The starting design was an antibody Fv modelled against an Actinomycetes protein of the polyketide cyclase / dehydrase and lipid transport family, with loops from both chains on the target.

Target sequence: MSLLYSGPSLAVLHEEYAARGRVDPDAQLTSSSRLVVDVPADRVWAVMADLRAWPSWASRIRILELGDVRPGASFRWRLNGVPLRSRFAVVEPQRELTWTGTFLGRYRAVDRHVLEPLEGGRTRITVEESLAGPLLPLFYREPMLRANHERWLSDLARAVA

Starting design: VH: QVQLVQSGAEVKKPGSSVKVSCKASGYTFTDDYMSWVRQAPGQGLEWMGRISPYYGTANYAQKFQGRVTITADKSTSTAYMELSSLRSEDTAVYYCARLPNPFDAGDDKDYWGQGTTVTVSS VL: QSVLTQPPSASGTPGQRVTISCSGSSSNEYLSNINWYQQLPGTAPKLLIYDNNERPRGVPDRFSGSKSGTSASLAISGLQSEDEADYYCAAVDLSLMANVFGGGIKLTVL

Modelled complex:
């Protein structure tokens, strides 16, 4: 893994990865975390896809600009004070919410959020991310990325209960 | 308990180098970054750089680029800061520290070594 | 070089509320959330506030932080003589991935 790896362009990440249900496997950081909740997927989707309400239940998230949640739409937000620009790639109700994102135009991510219905009105929620950019390992590592996802999953679980 | 224990005080002549050590315990050394911060007498805090012990790579403040080298020894859980071409202005207390990372949400890390006094005099 | 600017000193009397300021450069939109440190003479800094307004465990609630635009504030209510110290705001310049400290402010309790 090269410290100077920057990954594909945002356009390629969008077209060839995010829109096709996968992350960049060559990124310096990849993570996949999951949690099962005792509510059906349509209820999870109603909370998860309402990004405007995320600051009310998700730690350290602020929404700066958000229009409709639909493929091709962009939004701006902050995670723990870090400004992000993102663009929706997959918006499949009750199944998948996926976007590409960037910080400084140089750090690029694919963020997948997948819902799988289970028996007994339960849902498995999977968050998968790839994140790449020049010298990224100098300030961010996979355990930190995983901890952020696990926190978001825990917050979402509380919000849907 | 997390502890950062630094090497002892040093007296150096102008033009020489100093290497300060910081032995870490109480956590997995490769799981976090180690910063170096200095403070001249009566002056403020000044961040010098950080190292990822996992990758062995460092990022330096522009002011110190070319004069500072930060390294880590995974086998002894010890970080080092070496400052070359010393001048009287480099007289300071040097700290190693684990500082909050803005990409790790809710990070309140606050672990500092005891400080190492480096005196540069002719 | 200083991205964070603080006045050099402040003062107050016991029991008062004081506010200590920290200004970020208006040209640096990539400054992280603000942390605050207290430094007593002869000791290492201690984190008082992280993430603009959060208190670590063990920090009294008479310390509070806030941020509005490029300006951040540390408020100390019920001022006590042991609050006499140097106070630093701190952040990361995200465009450089470099930690930065304000110049510090000496608080005197009269």
């Amino acid at each position: 893994m090269s410290l100077l790896y920057s990954g594909p362009s945002l356009a390629v990440l969008h077209e060839e990865y995010a829109a096709r249900g996968r992350v960049d496997p060559d990124a310096q950081l990849t993570s996949s975390s999951r949690l099962v909740v005792d509510v059906p997927a349509d209820r999870v989707w109603a909370v998860m896809a309402d990004l405007r309400a995320w600051p009310s239940w998700a730690s350290r998230i602020r929404i700066l600009e958000l229009g409709d949640v639909r493929p091709g739409a962009s939004f701006r937000w902050r995670l723990n004070g870090v400004p992000l620009r993102s663009r929706f790639a997959v918006v499949e109700p009750q199944r998948e919410l996926t976007w590409t994102g960037t910080f400084l135009g140089r750090y690029r991510a694919v963020d997948r959020h997948v819902l799988e219905p289970l028996e007994g009105g339960r849902t498995r929620i999977t968050v998968e991310e790839s994140l790449a950019g020049p010298l990224l390992p100098l300030f961010y590592r996979e355990p930190m990325l995983r901890a952020n996802h696990e926190r978001w999953l825990s917050d979402l679980a509380r919000a849907v209960a | 308990q997390v502890q950062l224990v630094q090497s002892g005080a040093e007296v150096k002549k102008p033009g020489s180098s100093v290497k300060v050590s910081c032995k870490a315990s109480g956590y997995t050394f490769t799981d976090d970054y180690m910063s170096w911060v200095r403070q001249a007498p009566g002056q403020g805090l000044e961040w010098m750089g950080r190292i990822s012990p996992y990758y062995g790579t460092a990022n330096y403040a522009q002011k110190f680029q070319g004069r500072v080298t930060i390294t880590a020894d995974k086998s002894t859980s010890t970080a080092y800061m070496e400052l070359s071409s010393l001048r009287s202005e480099d007289t300071a207390v040097y700290y190693c520290a684990r500082l909050p990372n803005p990409f790790d949400a809710g990070d309140d890390k606050d672990y500092w070594g005891q400080g190492t006094t480096v005196t540069v005099s002719s | 070089q200083s991205v964070l600017t603080q006045p050099p000193s402040a003062s107050g009397t016991p029991g008062q509320r004081v506010t200590i300021s920290c200004s970020g450069s208006s040209s640096n939109e990539y400054l992280s959330n603000i942390n605050w440190y207290q430094q007593l003479p002869g000791t290492a800094p201690k984190l008082l506030i992280y993430d603009n307004n959060e208190r670590p465990r063990g920090v009294p609630d008479r310390f509070s932080g806030s941020k509005s635009g490029t300006s951040a504030s540390l408020a100390i209510s019920g001022l006590q003589s042991e609050d006499e110290a140097d106070y630093y705001c701190a952040a990361v310049d995200l465009s450089l991935m470099a930690n930065v400290f304000g110049g510090g402010i000496k608080l005197t309790v009269l």

Numbering is sequential along each chain; binder residues are marked heavy or light, and unmarked residues are the target's. Heavy Y33 lay against the largely hydrophobic stretch from P137 to M144, while heavy F103 sat among target V82, F103, F139 and Y140. Light L94 and light M97 also touched target F103, and light D51 formed a salt bridge with R60. All structures and verdicts here come from computed predictions, not from measured affinities.

Step 1, heavy N101Y + heavy A105T, was predicted to be deleterious. The asparagine in CDR-H3 had hydrogen-bonded to the F139 backbone, whereas the tyrosine leaned on Y140 and M144. The threonine bonded to the N80 backbone but gave up the alanine's backbone bonds to N148 and R151. The new contacts apparently did not repay the lost ones.

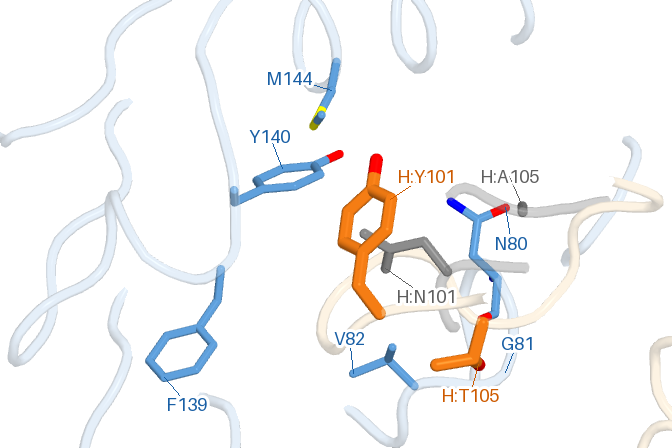
Heavy N101Y + heavy A105T near N80, F139, Y140 and M144, with the old binder laid onto the new pose, old side chains gray, new ones orange and target residues blue. Only one of the repeated predictions is pictured each time, with dashes for its possible hydrogen bonds; a bond that most other predictions lack is treated as absent in the text.

Step 2, light Y30Q + light D51W, was far inferior by the score. It removed an aromatic ring from P83 and L104 along with the acid paired with R60. The variant could not be placed reliably, so those losses are only a likely explanation.

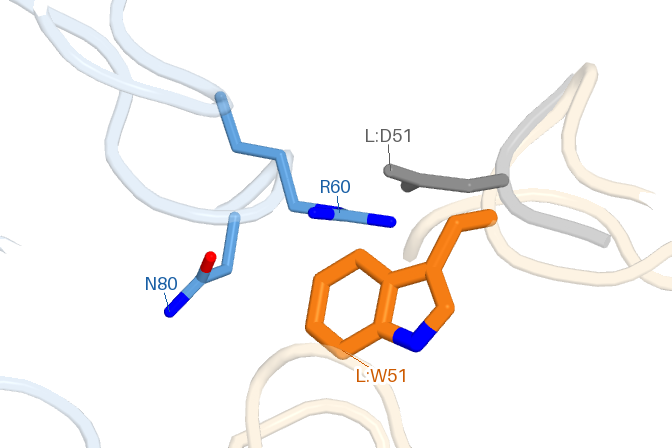
Light D51W with target R60 and N80.

Step 3, heavy S52N + heavy T57L, was predicted to be strongly beneficial. In CDR-H2, the serine had only grazed P137 and R141, but the longer asparagine hydrogen-bonded to the P137 backbone. The threonine had touched L3, while the leucine settled against L135, P137 and L138, a natural match for an aliphatic side chain. Either substitution or both could explain the gain, and the pair became the parent.

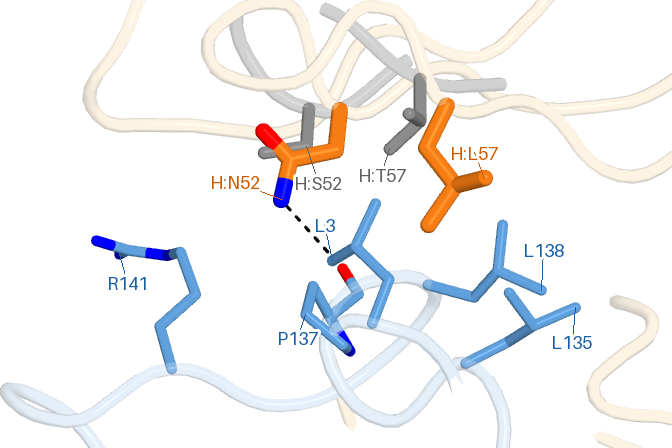
Heavy S52N + heavy T57L with target L3, L135, P137, L138 and R141.

Step 4, heavy P100V + heavy D104T, was expected to hurt badly. The aspartate had rested on M144, and the threonine found no stable partner. Heavy position 100 made no lasting contact with either side chain, so any effect there was probably indirect, perhaps through the proline's restraint of CDR-H3.

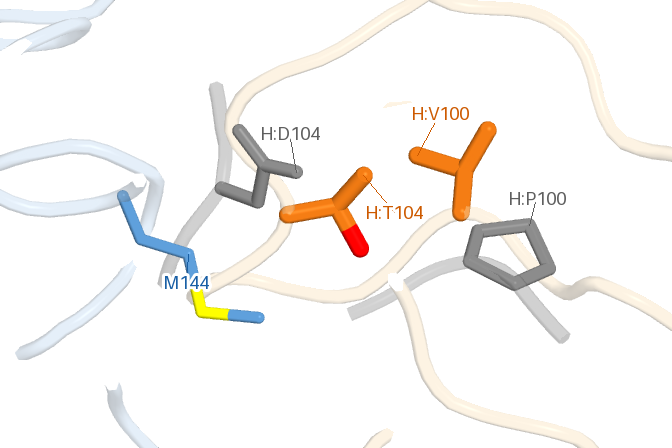
Heavy P100V + heavy D104T with target M144.

Step 5, heavy Y33V + heavy F103G, was superior by the score. The CDR-H1 tyrosine had spanned P137 to M144 and hydrogen-bonded to the target backbone, whereas the valine touched only F139. The glycine surrendered the phenylalanine's hydrophobic contacts and bonded to N80 through its backbone. The pose shifted, bringing heavy R50 onto F139, heavy D31 onto P143 and the heavy T30 backbone to R141. Removing bulk may have let the Fv seat differently, though the contacts alone would hardly suggest a gain. Both substitutions were carried forward.

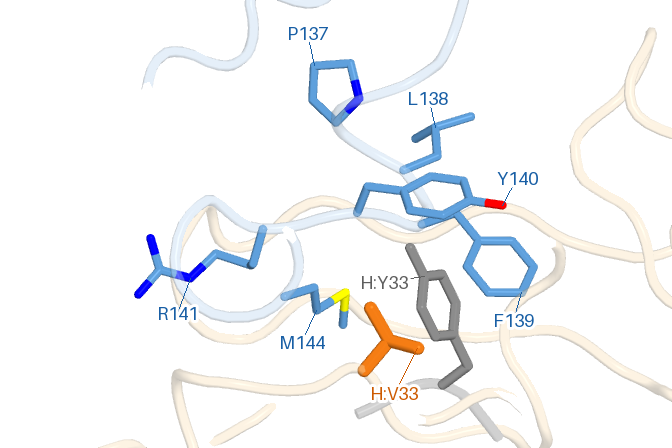
Heavy Y33V beside target P137 through R141 and M144.

Step 6, heavy P100D + light E54L, was predicted to be strongly deleterious. The CDR-L2 glutamate had formed a salt bridge with R60, which leucine cannot do, and the new aspartate only brushed that arginine. Heavy R50 also left F139. Losing the charge pair is a plausible cause, as is losing the proline.

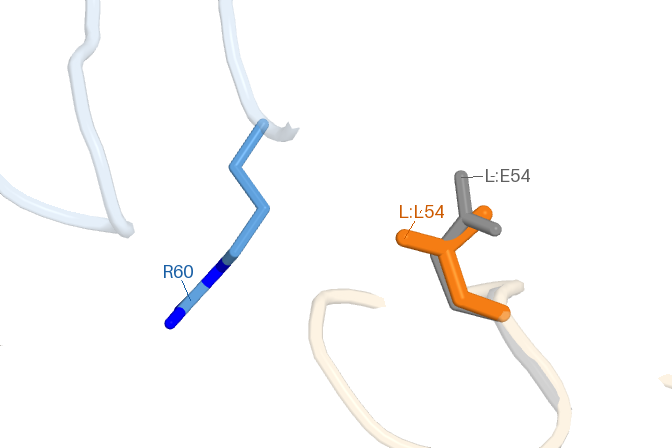
Light E54L near target R60, with the old binder laid onto the new pose.

Step 7, heavy R50V + heavy A58L, scored as far inferior to the parent. The long CDR-H2 arginine had lain against F139, but the valine merely skimmed L138, and the leucine engaged L138 no more than the alanine had. The pose moved, and heavy D31 lost its salt bridge with R141, suggesting that the arginine's reach helped hold the arrangement.

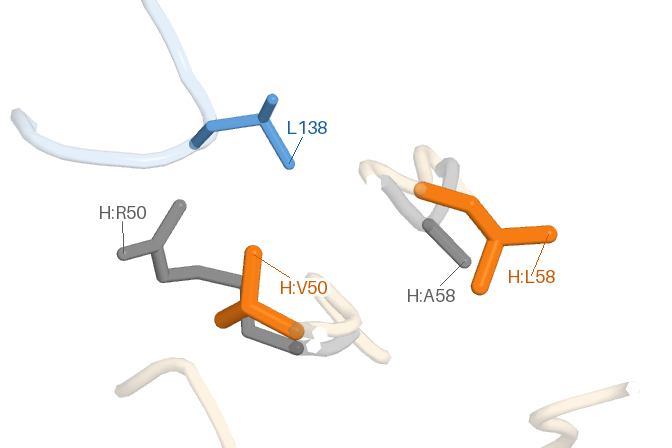
Heavy R50V + heavy A58L near target L138, with the old binder superposed on the new pose.

Step 8, heavy P100F + light Y50W, was expected to hurt. The tryptophan, at a framework position, made fuller contact with R60, but the phenylalanine found no consistent partner. Nearby, heavy P102, heavy D104 and heavy A105 lost their packing against F139, M144 and A147, respectively, so a disturbed CDR-H3 may have outweighed the added contact.

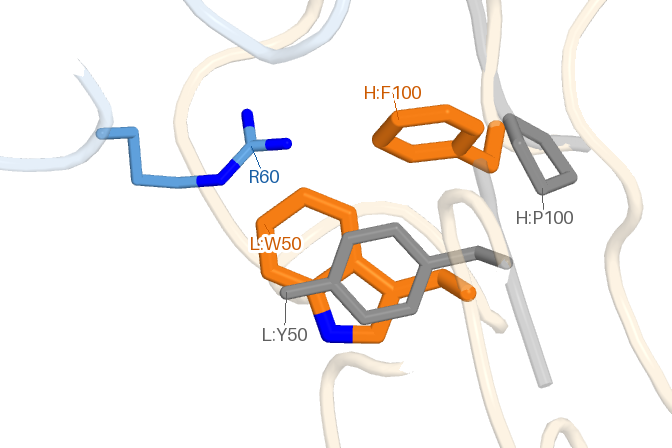
Heavy P100F + light Y50W with target R60.

Step 9, heavy D104T + light Y30F, was predicted to be beneficial. The threonine kept the M144 contact and added Y140, and a small uncharged side chain plausibly suits those neighbours better than a carboxylate. In CDR-L1, the phenylalanine retained the tyrosine's contacts with L104 and R106. Heavy D104T had also been part of the losing pair in step 4, so the different parent or companion substitution evidently mattered. This variant became the parent.

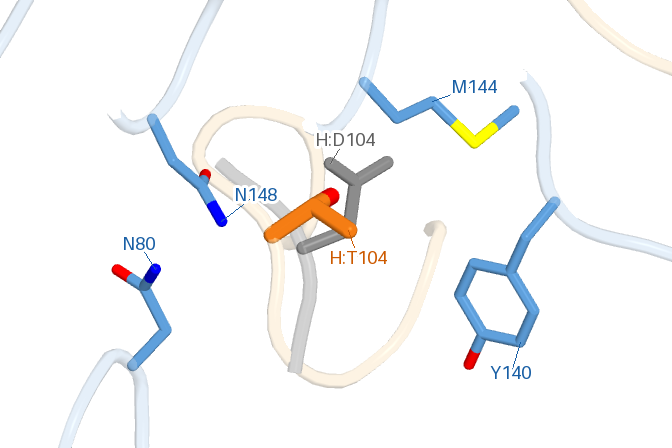
Heavy D104T among target N80, Y140, M144 and N148.

Step 10, light D51N + light L94N, came out far inferior by the score. Changing the acid to an amide removed the salt bridge with R60 and a hydrogen bond to the G81 backbone. In CDR-L3, the asparagine still touched target F103 but lost the leucine's backbone bond to Y107, and a polar group was probably a poorer partner for that ring.

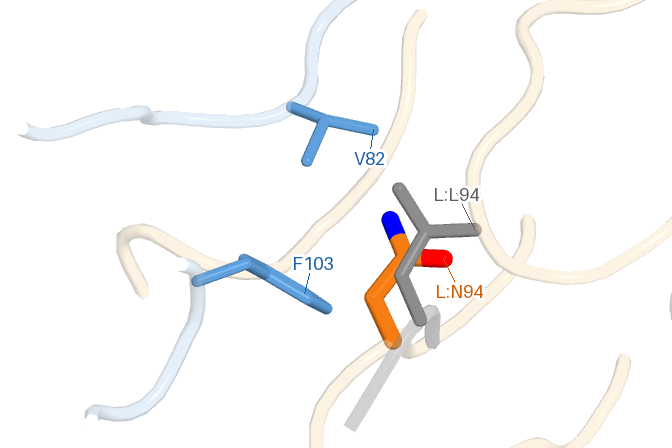
Light L94N near target V82 and F103, with the old binder laid onto the new pose.

Step 11, heavy N52D + heavy D107G, was expected to hurt severely. The asparagine had bonded to the P137 backbone, and heavy D107 had paired with R60. No dependable pose emerged, but chemistry suggests a reason: aspartate cannot donate a hydrogen bond to a backbone carbonyl, and glycine offers arginine no countercharge.

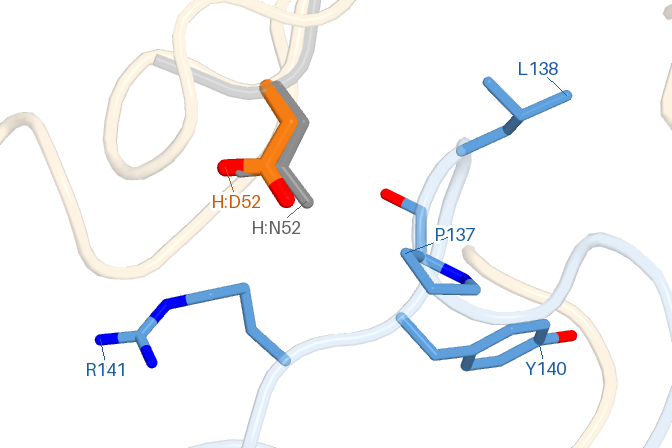
Heavy N52D near target P137, L138, Y140 and R141, with the variant laid onto the parent's pose.

Step 12, light L94V + light S95Y, was predicted to be neutral. The valine kept the backbone bond to Y107 but no longer reached target F103. The serine had hardly met the target, whereas the tyrosine lay against R106 and bonded to it through the backbone. Gain and loss may have cancelled, and the parent was retained.

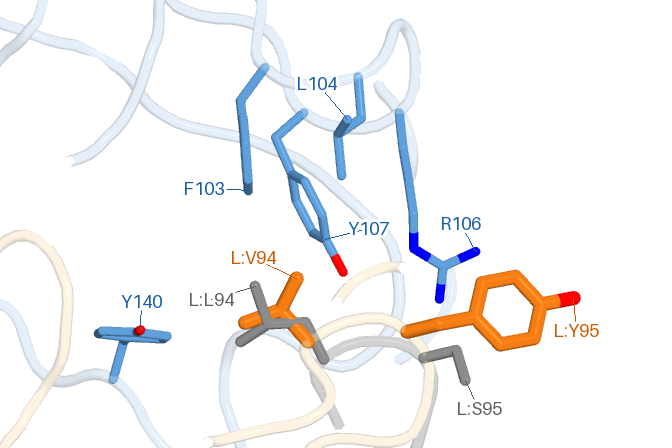
Light L94V + light S95Y with target F103, L104, R106, Y107 and Y140.

Step 13, heavy N101F + light Y50F, was inferior by the score. The heavy-chain phenylalanine kept the asparagine's contact with F139 but not with M144, while heavy P102 lost its hold on F139 and Y140. Closer contact between light F50 and R60 did not compensate. As in step 1, a ring at heavy position 101 may have been too bulky for the loop.

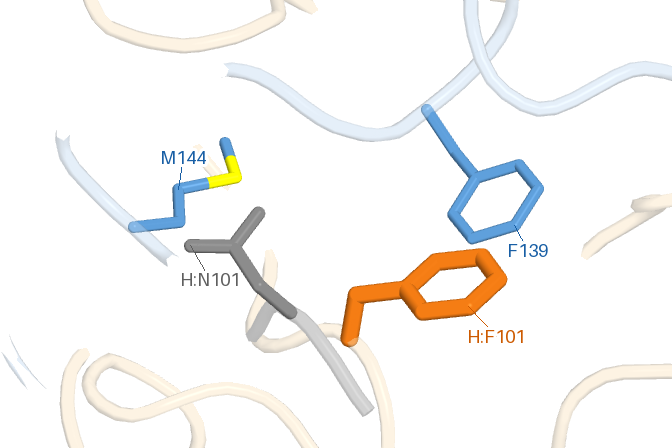
Heavy N101F with target F139 and M144.

Step 14, heavy A105V + light Y50R, was predicted to be highly deleterious. The valine actually touched more than the alanine had, spreading across A147, N148 and R151. However, the arginine put a positive charge beside R60, and heavy N101 came away from F139 and M144. Repulsion is a likely contributor, although the valine could also have displaced CDR-H3.

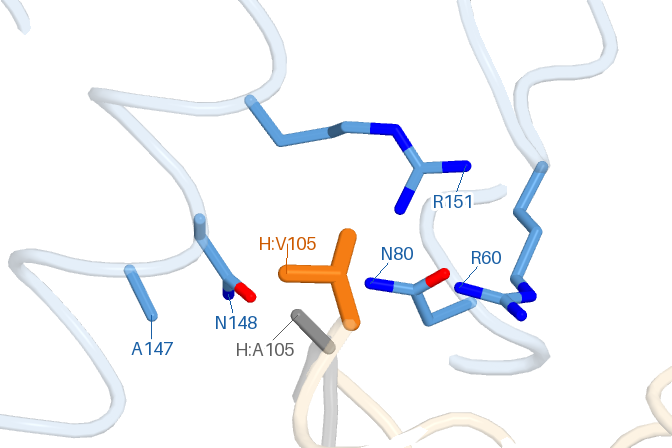
Heavy A105V with target R60, N80, A147, N148 and R151.

Step 15, heavy Y55W + heavy T104N, was far inferior to the parent by the score. The tryptophan met the same M1 and P137 as the tyrosine. The asparagine left Y140 and M144 to hydrogen-bond with N80 and N148, and light M97 lost L136 and Y140. The polar bonds seem to have been a poor exchange for hydrophobic contact.

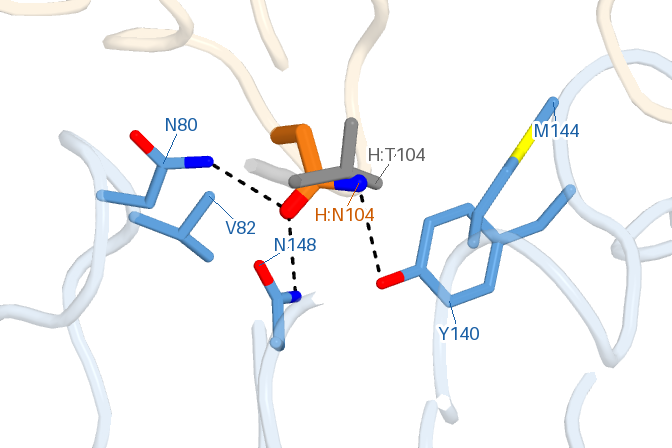
Heavy T104N among target N80, V82, Y140, M144 and N148.

Step 16, heavy Y54L + heavy Y55E, was expected to hurt greatly. The leucine preserved contact with R141, but the glutamate lost M1 and scarcely reached P137. Aromatic rings stack well against proline, and a flexible acid probably could not fill that role in CDR-H2.

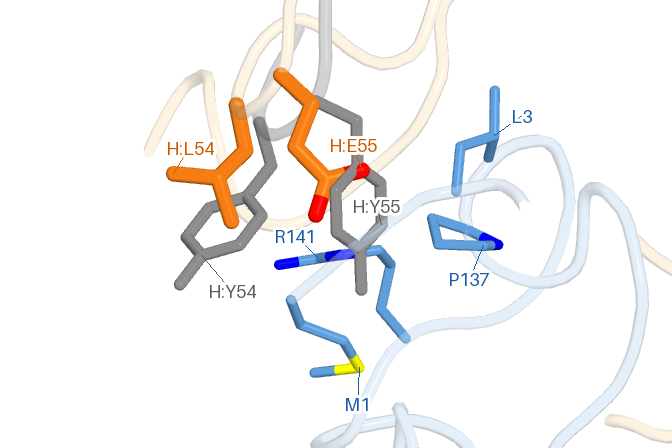
Heavy Y54L + heavy Y55E near target M1, L3, P137 and R141, with the old binder superposed on the new pose.

Step 17, heavy R50I + heavy T104L, was predicted to be strongly deleterious. Like the valine in step 7, the isoleucine lost F139 and only grazed L138. The leucine kept M144 but not Y140, and heavy V33 and heavy N101 no longer packed against F139. Added hydrophobicity apparently could not replace the right length and shape.

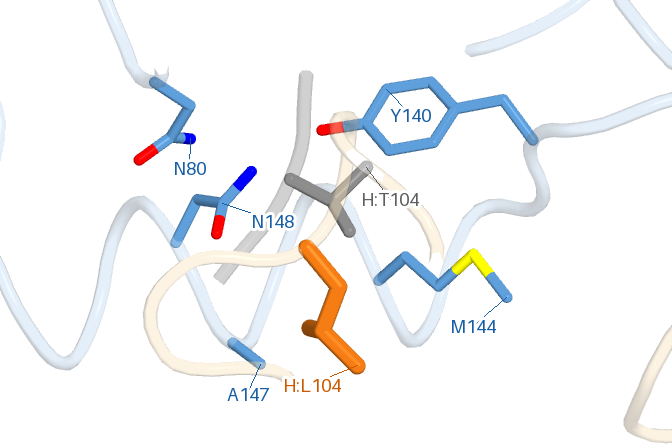
Heavy T104L with target N80, Y140, M144, A147 and N148.

The best design was therefore the one from step 9, carrying heavy Y33V + heavy S52N + heavy T57L + heavy F103G + heavy D104T + light Y30F. It was far superior to the start by the score, and its interface was predicted with confidence.

Final design: VH: QVQLVQSGAEVKKPGSSVKVSCKASGYTFTDDVMSWVRQAPGQGLEWMGRINPYYGLANYAQKFQGRVTITADKSTSTAYMELSSLRSEDTAVYYCARLPNPGTAGDDKDYWGQGTTVTVSS VL: QSVLTQPPSASGTPGQRVTISCSGSSSNEFLSNINWYQQLPGTAPKLLIYDNNERPRGVPDRFSGSKSGTSASLAISGLQSEDEADYYCAAVDLSLMANVFGGGIKLTVL

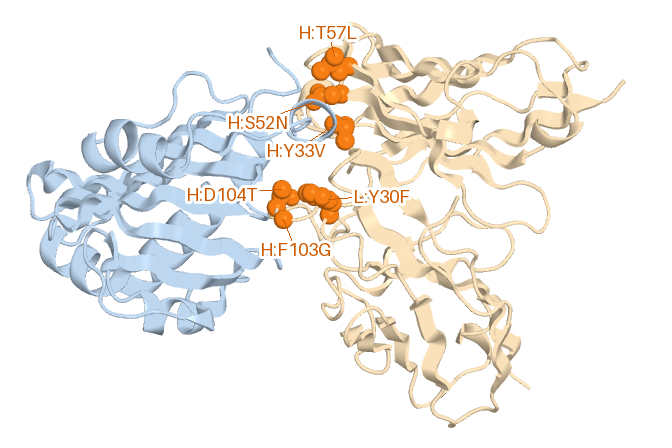
The whole final complex, with the target pale blue, the binder pale orange and side chains that differ from the start as orange spheres.

Since substitutions always came in pairs, the preferences at single positions are inferences. The predictions favored close coverage of the target from L135 to M144. That meant a hydrogen-bond donor at heavy 52 for the P137 backbone, an aromatic ring at heavy 55 and an aliphatic side chain at heavy 57. Around F139 sat the small heavy V33, the long heavy R50 and light M97, while heavy D31 paired with R141. In CDR-H3 they favored compact residues: proline at heavy 100, asparagine at heavy 101, glycine at heavy 103 (together with heavy V33), threonine at heavy 104 and alanine at heavy 105.

The predictions also favored acids around R60, at light 51, light 54 and heavy 107, and hydrophobic residues at light 30 and light 94 near target L104 and F103. They disfavored variants that removed those acids, put a positive charge beside R60, shortened heavy R50, replaced heavy P100 or placed a ring at heavy 101, even when new contacts appeared elsewhere.